Mutations in an antibody Fv modelled against a Caulobacteraceae DUF7662 domain-containing protein

Target sequence: MGKYDPLRDYLRRQQAGEFELTFAEIERKLGALLPNSANRPQWWTNVTDPSGSNVQREAWRAAGFEAFLVAGRDRVRFRRVQ

Starting Fv: VH: QVQLKESGPGLVAPSQSLSITCTVSGFSLTDYRVNWVRQPPGKGLEWLGMISAIDITFYNSALKSRLSISKDNSKSQVFLKMNSLHTDDTARYYCARMQMMSLLYWGQGTTLTVSS VL: DIQMTQSPASLSASVGETVTITCRASGNIDGGLAWYQQKQGKSPQLLVYYASKLLDGVPSRFSGSGSGTQYSLKINSLQPEDFGSYYCQHNYNYPYTFGGGTKLEIK

A model of the two together, with the target as the first chain:
């Protein structure tokens, strides 16, 4: 099972089209800390990063969401993709 | 409004143990990491350790055998314990809430003097 | 553990001058660096996070820069209220060590 599968599964259960999670809420679902790179907007983008990991992107993309770092708030906005 | 306040014994004899409490308000300990930092008189800042929202801890490598950080989420309290005190543990002890991987909100600090 | 070497340890400058404080990390910290100001008798206050991001409300005469192992805090047009001590801290990996500090005195 992938590290981010609990996030994917949580997102699949959501009925709302847009909502936010704090880093702490995400970490609680994962049972592990987010990497320090998660403080960068690029870590949350939906585009492929040749120098970075795509496994976290696969989690929210597979659940049908895009993710957006809320700058300076330690929060992430998730929005359902049409 | 976010507030942190440290309280401790003030004066402790060498070889004894320290317990300092950080009482927080304006946020939940289930949402944010809290760090401990000390500052000996006239000297710089020294990072001591951290407890995360999910109870994962990290400690200063030189001090980790003597340090323990814990918390009680329901009481909004974080605890710093240090064993086998030396006179060079005399310092002002701070707790601080982490945000943006930085120590954004600090308590006023509490002074510990280790003396016989 | 990554150690932070901060220089200078003390610095005197006149109002209106530009000063630069540096921190060198013993290993790459990839921009994971914060700067703090501490006025005498007070708790530290965050100025800069992520090497170059200025906290809201901090005067724009402060700026952070650097990459890899070399980082700087620059204070343009020094003001009397800028007197105090400055510390860097990395947050690349635990432990999050501080630099030794710089005491800035106004002539």
């Amino acid at each position: 099972m992938g590290k981010y599968d609990p996030l994917r599964d949580y997102l699949r259960r959501q009925q709302a089209g847009e909502f936010e999670l704090t880093f702490a809420e995400i970490e609680r679902k994962l049972g592990a800390l987010l990497p320090n790179s998660a403080n960068r907007p690029q870590w949350w983008t939906n585009v492929t990063d040749p120098s970075g990991s795509n496994v976290q992107r696969e989690a929210w993309r597979a659940a049908g969401f895009e993710a957006f770092l809320v700058a300076g708030r330690d929060r992430v906005r998730f929005r359902r993709v049409q | 409004q976010v507030q942190l306040k440290e309280s401790g014994p003030g004066l402790v004899a060498p070889s004894q143990s320290l317990s300092i409490t950080c009482t927080v308000s304006g946020f939940s300990l289930t949402d944010y990491r809290v760090n401990w930092v000390r500052q000996p008189p006239g000297k710089g800042l020294e990072w001591l350790g951290m407890i995360s929202a999910i109870d994962i801890t990290f400690y200063n490598s030189a001090l980790k055998s003597r340090l323990s950080i814990s918390k009680d989420n329901s009481k909004s309290q974080v605890f710093l314990k240090m064993n086998s005190l030396h006179t060079d543990d005399t310092a002002r002890y701070y707790c601080a809430r982490m945000q943006m991987m930085s120590l954004l909100y600090w308590g006023q600090g509490t002074t510990l003097t280790v003396s016989s | 553990d990554i150690q932070m070497t901060q220089s200078p340890a003390s610095l005197s400058a006149s109002v209106g001058e530009t000063v630069t404080i540096t921190c060198r990390a013993s290993g790459n910290i990839d921009g994971g660096l914060a700067w703090y100001q501490q006025k005498q008798g007070k708790s530290p206050q965050l100025l800069v996070y992520y090497a170059s991001k200025l906290l809201d409300g901090v005067p724009s005469r402060f700026s952070g820069s650097g990459s890899g192992t070399q980082y700087s805090l620059k204070i343009n047009s020094l003001q009397p209220e800028d007197f105090g001590s400055y510390y860097c801290q990395h947050n690349y990996n635990y432990p999050y060590t501080f630099g030794g500090g710089t005491k800035l005195e106004i002539k």

HC and LC denote the antibody's heavy and light chains, each numbered sequentially; residues without either label belong to the target. All structures and binding outcomes are computational estimates, and none has been measured.

The site runs from a helix bearing Glu27 and Arg28, through a loop containing Ala32 and Leu33, to a polar stretch from Asn36 to Arg40, and takes in a separate loop at Gly72 to Asp74. Initially, CDR-H1 and CDR-H2 cover the helix and Leu33, CDR-H3 reaches Asn39 and the Gly72 loop, and the LC meets Asn36 and Arg40. Each round is compared with the working design, the best up to that point.

Round 1. HC S52L replaces a small CDR-H2 serine that grazes Leu33. The mutation is expected to render the Fv far less potent at binding, and it is dropped. No reliable bound arrangement emerges, so new contacts cannot be assigned. The position may lack room for a leucine.

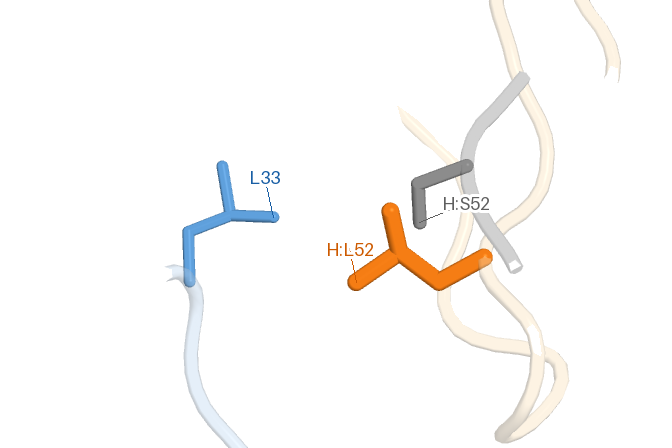
HC S52L is shown near Leu33, with the old side chain in gray, the new one in orange and the target in blue. These views use one predicted model apiece and draw its polar contacts as dashes; the text follows the consensus of the predictions, so the two can differ.

Round 2. LC Y96H changes a CDR-L3 tyrosine in marginal contact with Asn36. It is predicted to benefit binding and enters the working design. The histidine touches Asn36 just as lightly, so the contacts do not explain the gain.

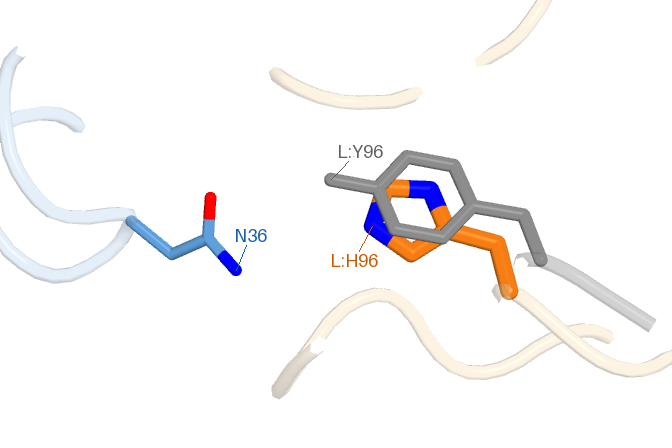
LC Y96H is shown with Asn36.

Round 3. LC G32Q adds a side chain to a CDR-L1 glycine that only brushes Arg40. The computation predicts stronger binding, and the mutation is kept. LC Gln32 hydrogen-bonds to the Asn36 backbone, and LC His96 now bonds to Asn36 as well. A flexible, neutral amide probably reaches polar groups that glycine cannot.

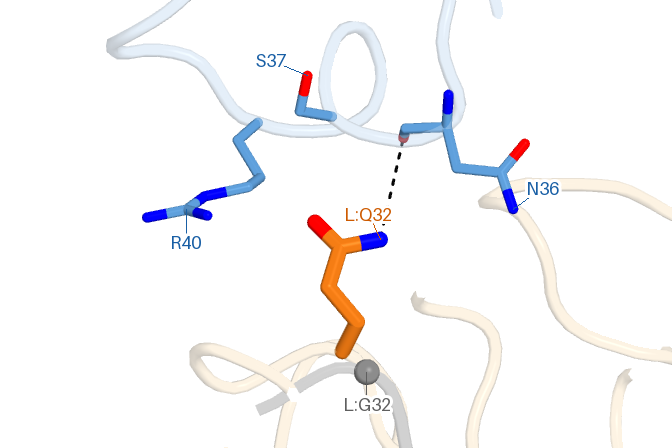
LC G32Q is shown with Asn36, Ser37 and Arg40.

Round 4. HC T57K alters a CDR-H2 threonine with no consistent target contact. For predicted binding it is inconsequential, and it is not adopted. The lysine finds no partner either, presumably because it lies outside the interface.

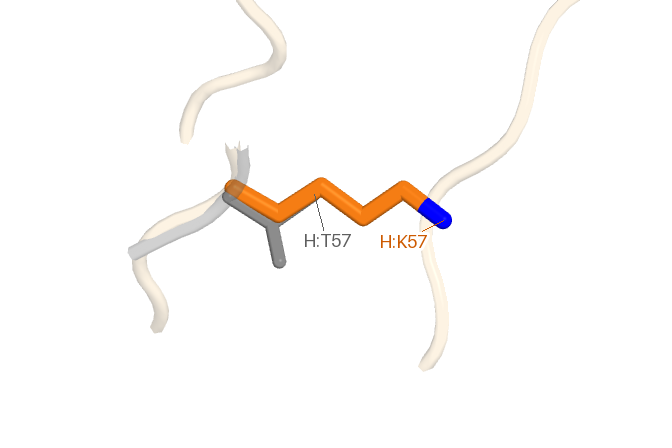
HC T57K is shown, with no target residue near enough to draw.

Round 5. LC D30F replaces the CDR-L1 aspartate that forms a salt bridge with Arg40. It is predicted to leave the Fv a much weaker binder and is discarded. The phenylalanine only skims Arg40. Although aromatic rings can stack against arginine, this one apparently offers little in exchange for the lost charge pair.

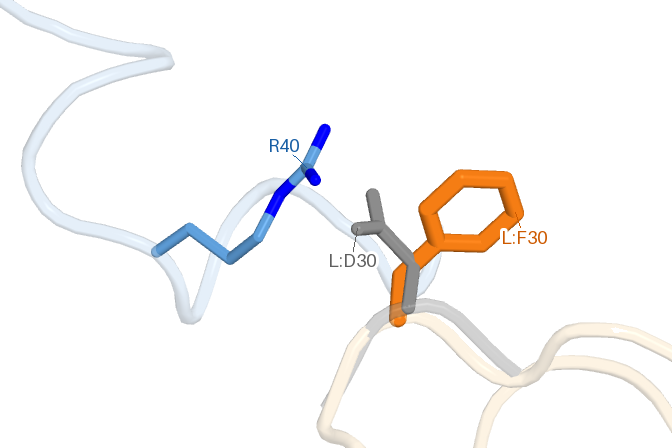
LC D30F is shown with Arg40.

Round 6. HC M98T/LC H96Y changes a CDR-H3 methionine at the edge of Asp74 and reverts the histidine bonded to Asn36. The pair is predicted to be beneficial, and both are carried forward, alongside LC G32Q. HC Thr98 remains peripheral to Asp74, while LC Tyr96 preserves the Asn36 bond. HC Met101 gains packing against Phe23 and LC Gln32 bonds to Asn39, although the LC Tyr92 backbone releases Asn36. The loops may settle into a better fit, but neither mutation can be credited alone.

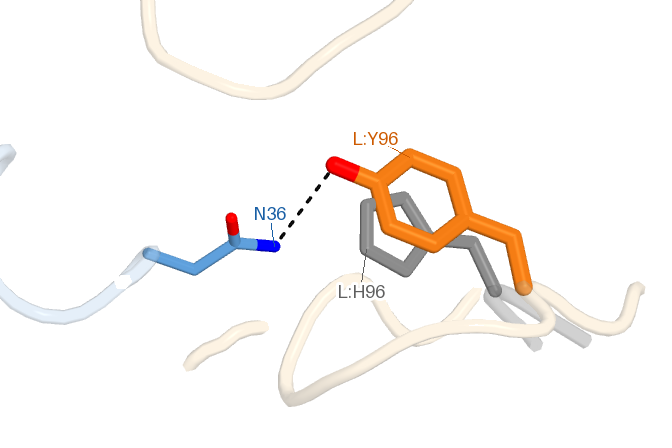
LC H96Y is shown with Asn36.

Round 7. HC T57K is tried on the updated working design, where the threonine still has no lasting contact. The model predicts essentially unchanged binding, and threonine stays. The lysine again engages nothing on the target, consistent with round 4.

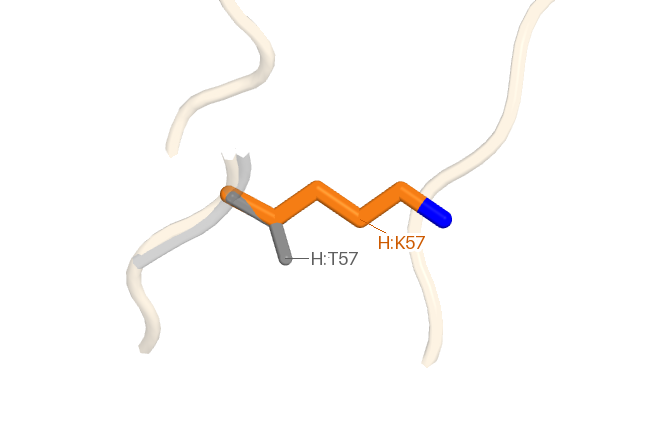
HC T57K is shown without target residues, none being close enough.

Round 8. HC I54Y replaces the CDR-H2 isoleucine nestled against Glu27, Arg28, Ala32 and Leu33. The computed effect is very harmful, and the mutation is rejected. The tyrosine still lies against Glu27 and Arg28 and bonds to the Ala24 backbone, but it leaves Ala32 and Leu33. HC Arg33 gains a bond to the Leu34 backbone, while HC Thr30 loses its bond to Arg28. The new polar contacts seem a poor trade for a compact hydrophobic fit.

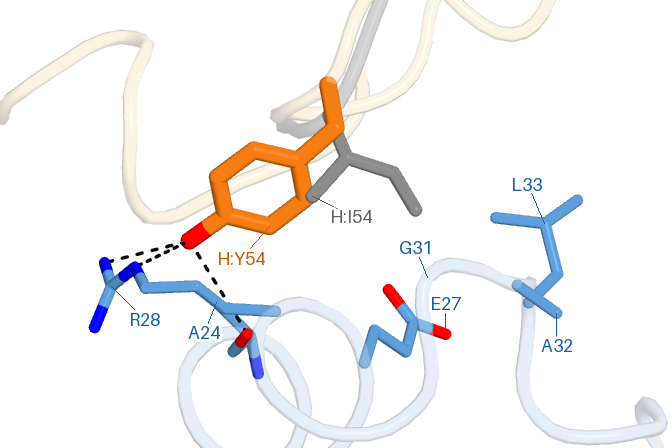
HC I54Y is shown with Ala24, Glu27, Arg28, Gly31, Ala32 and Leu33.

Round 9. HC D55E/LC S52D changes residues in CDR-H2 and CDR-L2, neither in steady contact with the target. The Fv is expected to remain about equally potent, and neither mutation is kept. Both new carboxylates stay unpaired with the target, which probably explains the result. HC Arg33 picks up a bond to the Leu34 backbone without evident benefit.

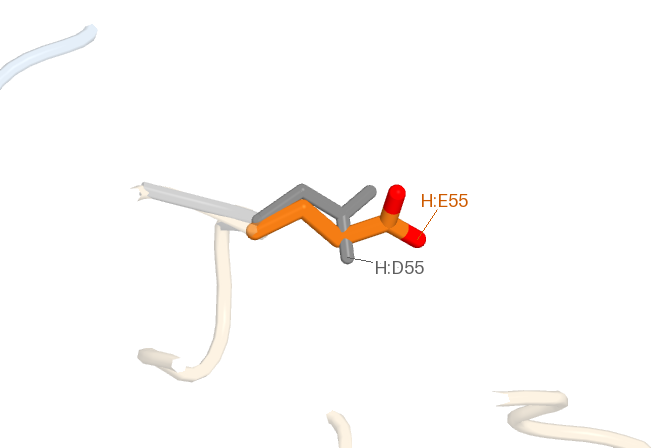
HC D55E is shown, with no target residue within drawing range.

Round 10. HC D55E alone lengthens that noncontacting aspartate while preserving its charge. It is predicted to be neutral, so the working design stands. The extra methylene evidently does not bring the acid within reach of a partner.

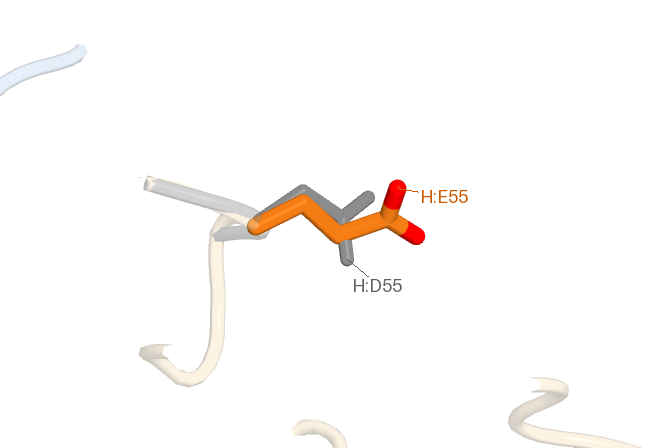
HC D55E is shown by itself, as no target residue lies nearby.

Round 11. LC Q32Y/Y92S replaces the glutamine bonded to Asn39 and a CDR-L3 tyrosine that lightly touches Asn36. Binding is predicted to weaken sharply, and both are dropped. LC Tyr32 bonds to Arg40 and the backbones of Asn36 and Ser37, and rests against Asn36 and Arg40. The LC Ser92 backbone bonds to Asn36. However, LC Tyr50 shifts its packing from Arg40 to Asn39, the HC Asp31 salt bridge to Arg28 breaks, and HC Met101 leaves Phe23. Local gains may come at the cost of the overall fit, though the responsible mutation is not isolated.

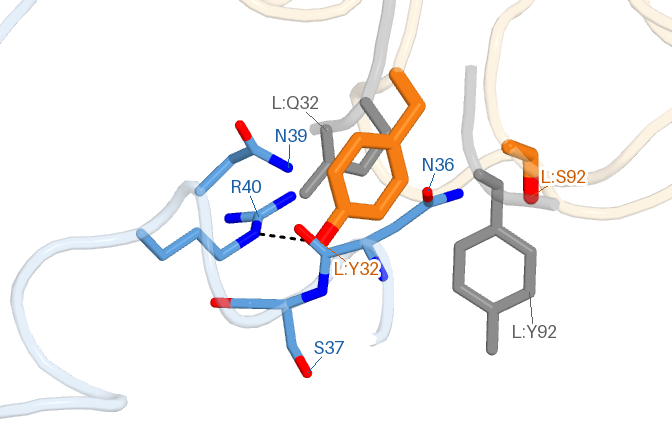
LC Q32Y/Y92S is shown with Asn36, Ser37, Asn39 and Arg40.

Round 12. HC I54Y/LC N93R changes the isoleucine spanning Glu27, Arg28, Ala32 and Leu33, together with a CDR-L3 asparagine on the fringe of Asn36. The pair is very detrimental in the model and is not retained. HC Tyr54 packs only against Glu27, LC Arg93 stays marginal, and HC Arg33 again bonds to the Leu34 backbone. Given round 8, HC I54Y could account for the loss; the effect of LC N93R is unresolved.

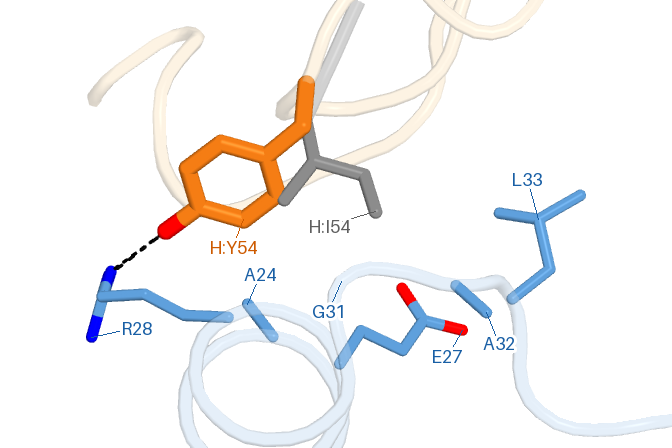
HC I54Y is shown with the surrounding Ala24, Glu27, Arg28, Gly31, Ala32 and Leu33.

Round 13. LC Q32R/Y94W replaces the glutamine that bonds to Asn39 and a CDR-L3 tyrosine just touching Asn36. The pair is expected to make the Fv far less potent and is set aside. LC Arg32 trades the Asn39 bond for one to Ser37 and lies against Arg40, bringing positive charges together. LC Trp94 merely grazes Leu33. Repulsion is a plausible cause, but the bulkier tryptophan may also contribute.

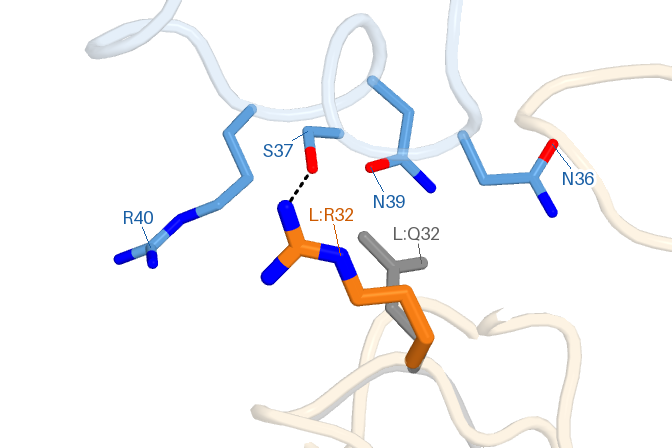
LC Q32R is shown with Asn36, Ser37, Asn39 and Arg40.

Round 14. HC M101N changes the CDR-H3 methionine lying against Phe23, Asn36 and Asn39. Its predicted effect is neutral, and methionine is retained. The asparagine loses Phe23 but stays against the other two, hydrogen-bonding to Asn39 and the Asn36 backbone. Polar bonding appears to offset the lost hydrophobic contact.

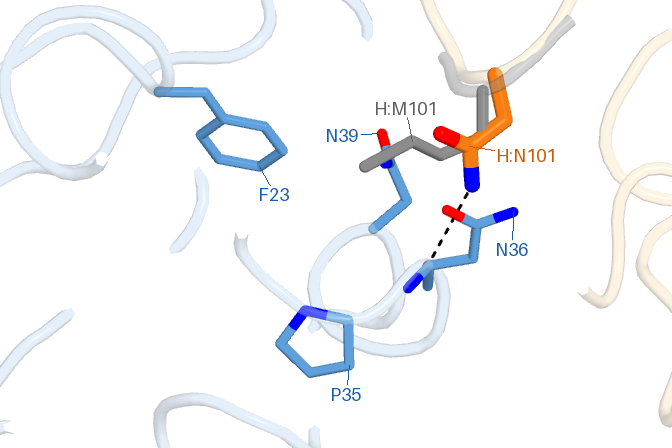
HC M101N is shown with Phe23, Pro35, Asn36 and Asn39.

Round 15. HC T30A/R33Q alters two CDR-H1 residues: the threonine bonds to Arg28 through its backbone, and the arginine forms a salt bridge with Glu27, lies against Leu33 and bonds to Asn36. The computation predicts much weaker binding, and the pair is rejected. HC Ala30 keeps the backbone bond, but HC Gln33 holds no stable contact, and HC Asp31 loses its salt bridge to Arg28. Removing the long, charged arginine is the likelier cause, although it is not tested alone.

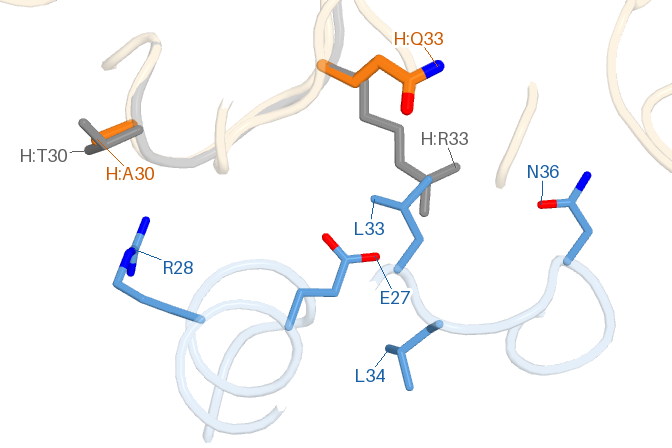
HC T30A/R33Q is shown with Glu27, Arg28, Leu33, Leu34 and Asn36.

Round 16. HC S52W puts tryptophan in place of the serine that skirts Leu33. For modelled binding it is severely harmful, and serine stays. As with leucine, the complex cannot be placed with confidence. Both results suggest that this position has little space for a large hydrophobic side chain.

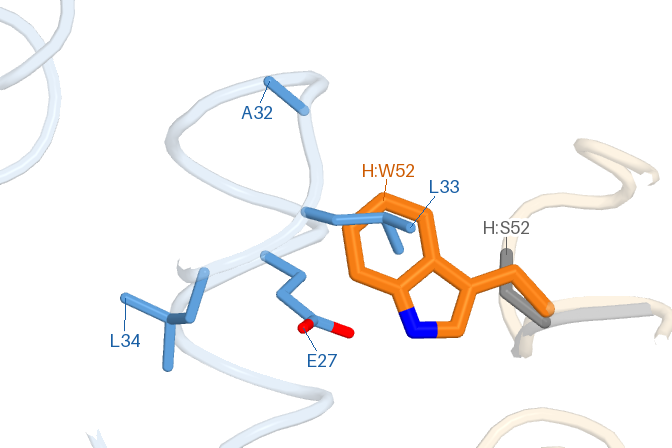
HC S52W is laid onto the earlier design's pose, with Glu27, Ala32, Leu33 and Leu34.

Round 17. HC T30L/LC Y49D changes the threonine whose backbone bonds to Arg28 and a framework tyrosine bordering Gly72. The pair is predicted to make the Fv less potent and is not adopted. HC Leu30 keeps the backbone bond, LC Asp49 makes no regular contact, and HC Met100 gains packing against Asn39. The HC Asp31 salt bridge to Arg28 and the LC Gln32 bond to Asn39 both disappear. These indirect losses may explain the decline, but cannot be assigned to either mutation.

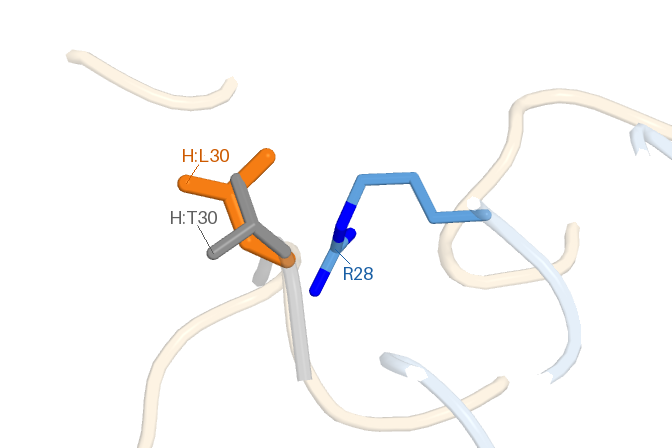
HC T30L is shown with Arg28.

Round 18. LC Y50F/N91D changes the CDR-L2 tyrosine resting on Arg40 and the CDR-L3 asparagine whose backbone bonds to Asn36. The pair is predicted to be neutral and is not kept. Both contacts persist, and LC Gln32 adds a bond to the Asn36 backbone. The tolerance probably arises because these contacts use the ring and main chain, which the mutations preserve.

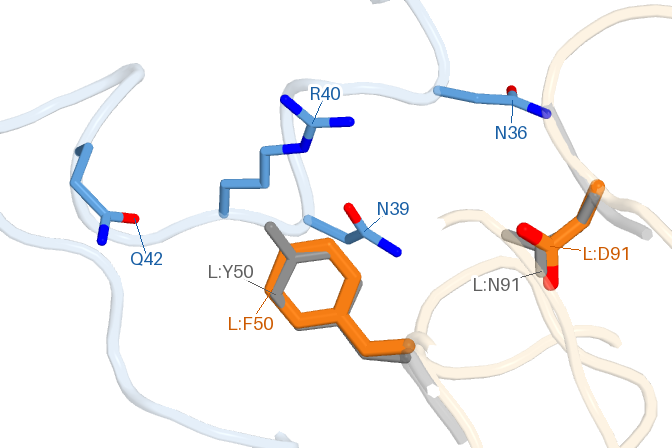
LC Y50F/N91D is shown with Asn36, Asn39, Arg40 and Gln42.

The best design overall comes from round 6 and differs from the start by HC M98T/LC G32Q, with LC position 96 back to tyrosine. Its interface is modelled with confidence, and it is predicted to bind far better than the starting Fv.

Final Fv: VH: QVQLKESGPGLVAPSQSLSITCTVSGFSLTDYRVNWVRQPPGKGLEWLGMISAIDITFYNSALKSRLSISKDNSKSQVFLKMNSLHTDDTARYYCARTQMMSLLYWGQGTTLTVSS VL: DIQMTQSPASLSASVGETVTITCRASGNIDGQLAWYQQKQGKSPQLLVYYASKLLDGVPSRFSGSGSGTQYSLKINSLQPEDFGSYYCQHNYNYPYTFGGGTKLEIK

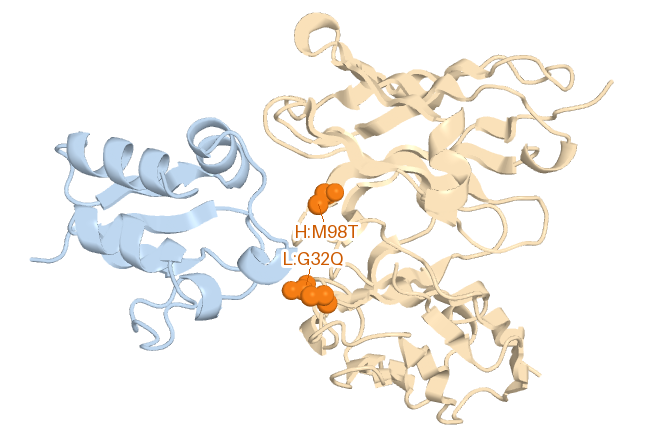
The final complex is shown with the target in pale blue, the Fv in pale orange and side chains that differ from the start as orange spheres.

Against this target, the predictions favor complementary charges around a compact hydrophobic contact. LC Asp30 pairs with Arg40, HC Asp31 with Arg28 and HC Arg33 with Glu27. HC Ile54 and HC Ile56 cover Ala32 and Leu33, with a small serine at HC 52. Around Asn36 and Asn39, the predictions favor neutral hydrogen-bonding groups: glutamine at LC 32, and tyrosine or histidine at LC 96. HC 101 accepts methionine or asparagine, and an aromatic ring at LC 50 lies against Arg40. HC Gln99 and HC Met100 hold the Gly72 loop in the final model but are never varied.

The predictions argue against bulk at HC 52, tyrosine at HC 54 and removal of the salt bridges, and, on evidence from paired mutations only, against tyrosine or arginine at LC 32. The substitutions tried at HC 55 and HC 57 offer nothing, and added hydrogen bonds are not expected to help when they displace established packing or charge pairs.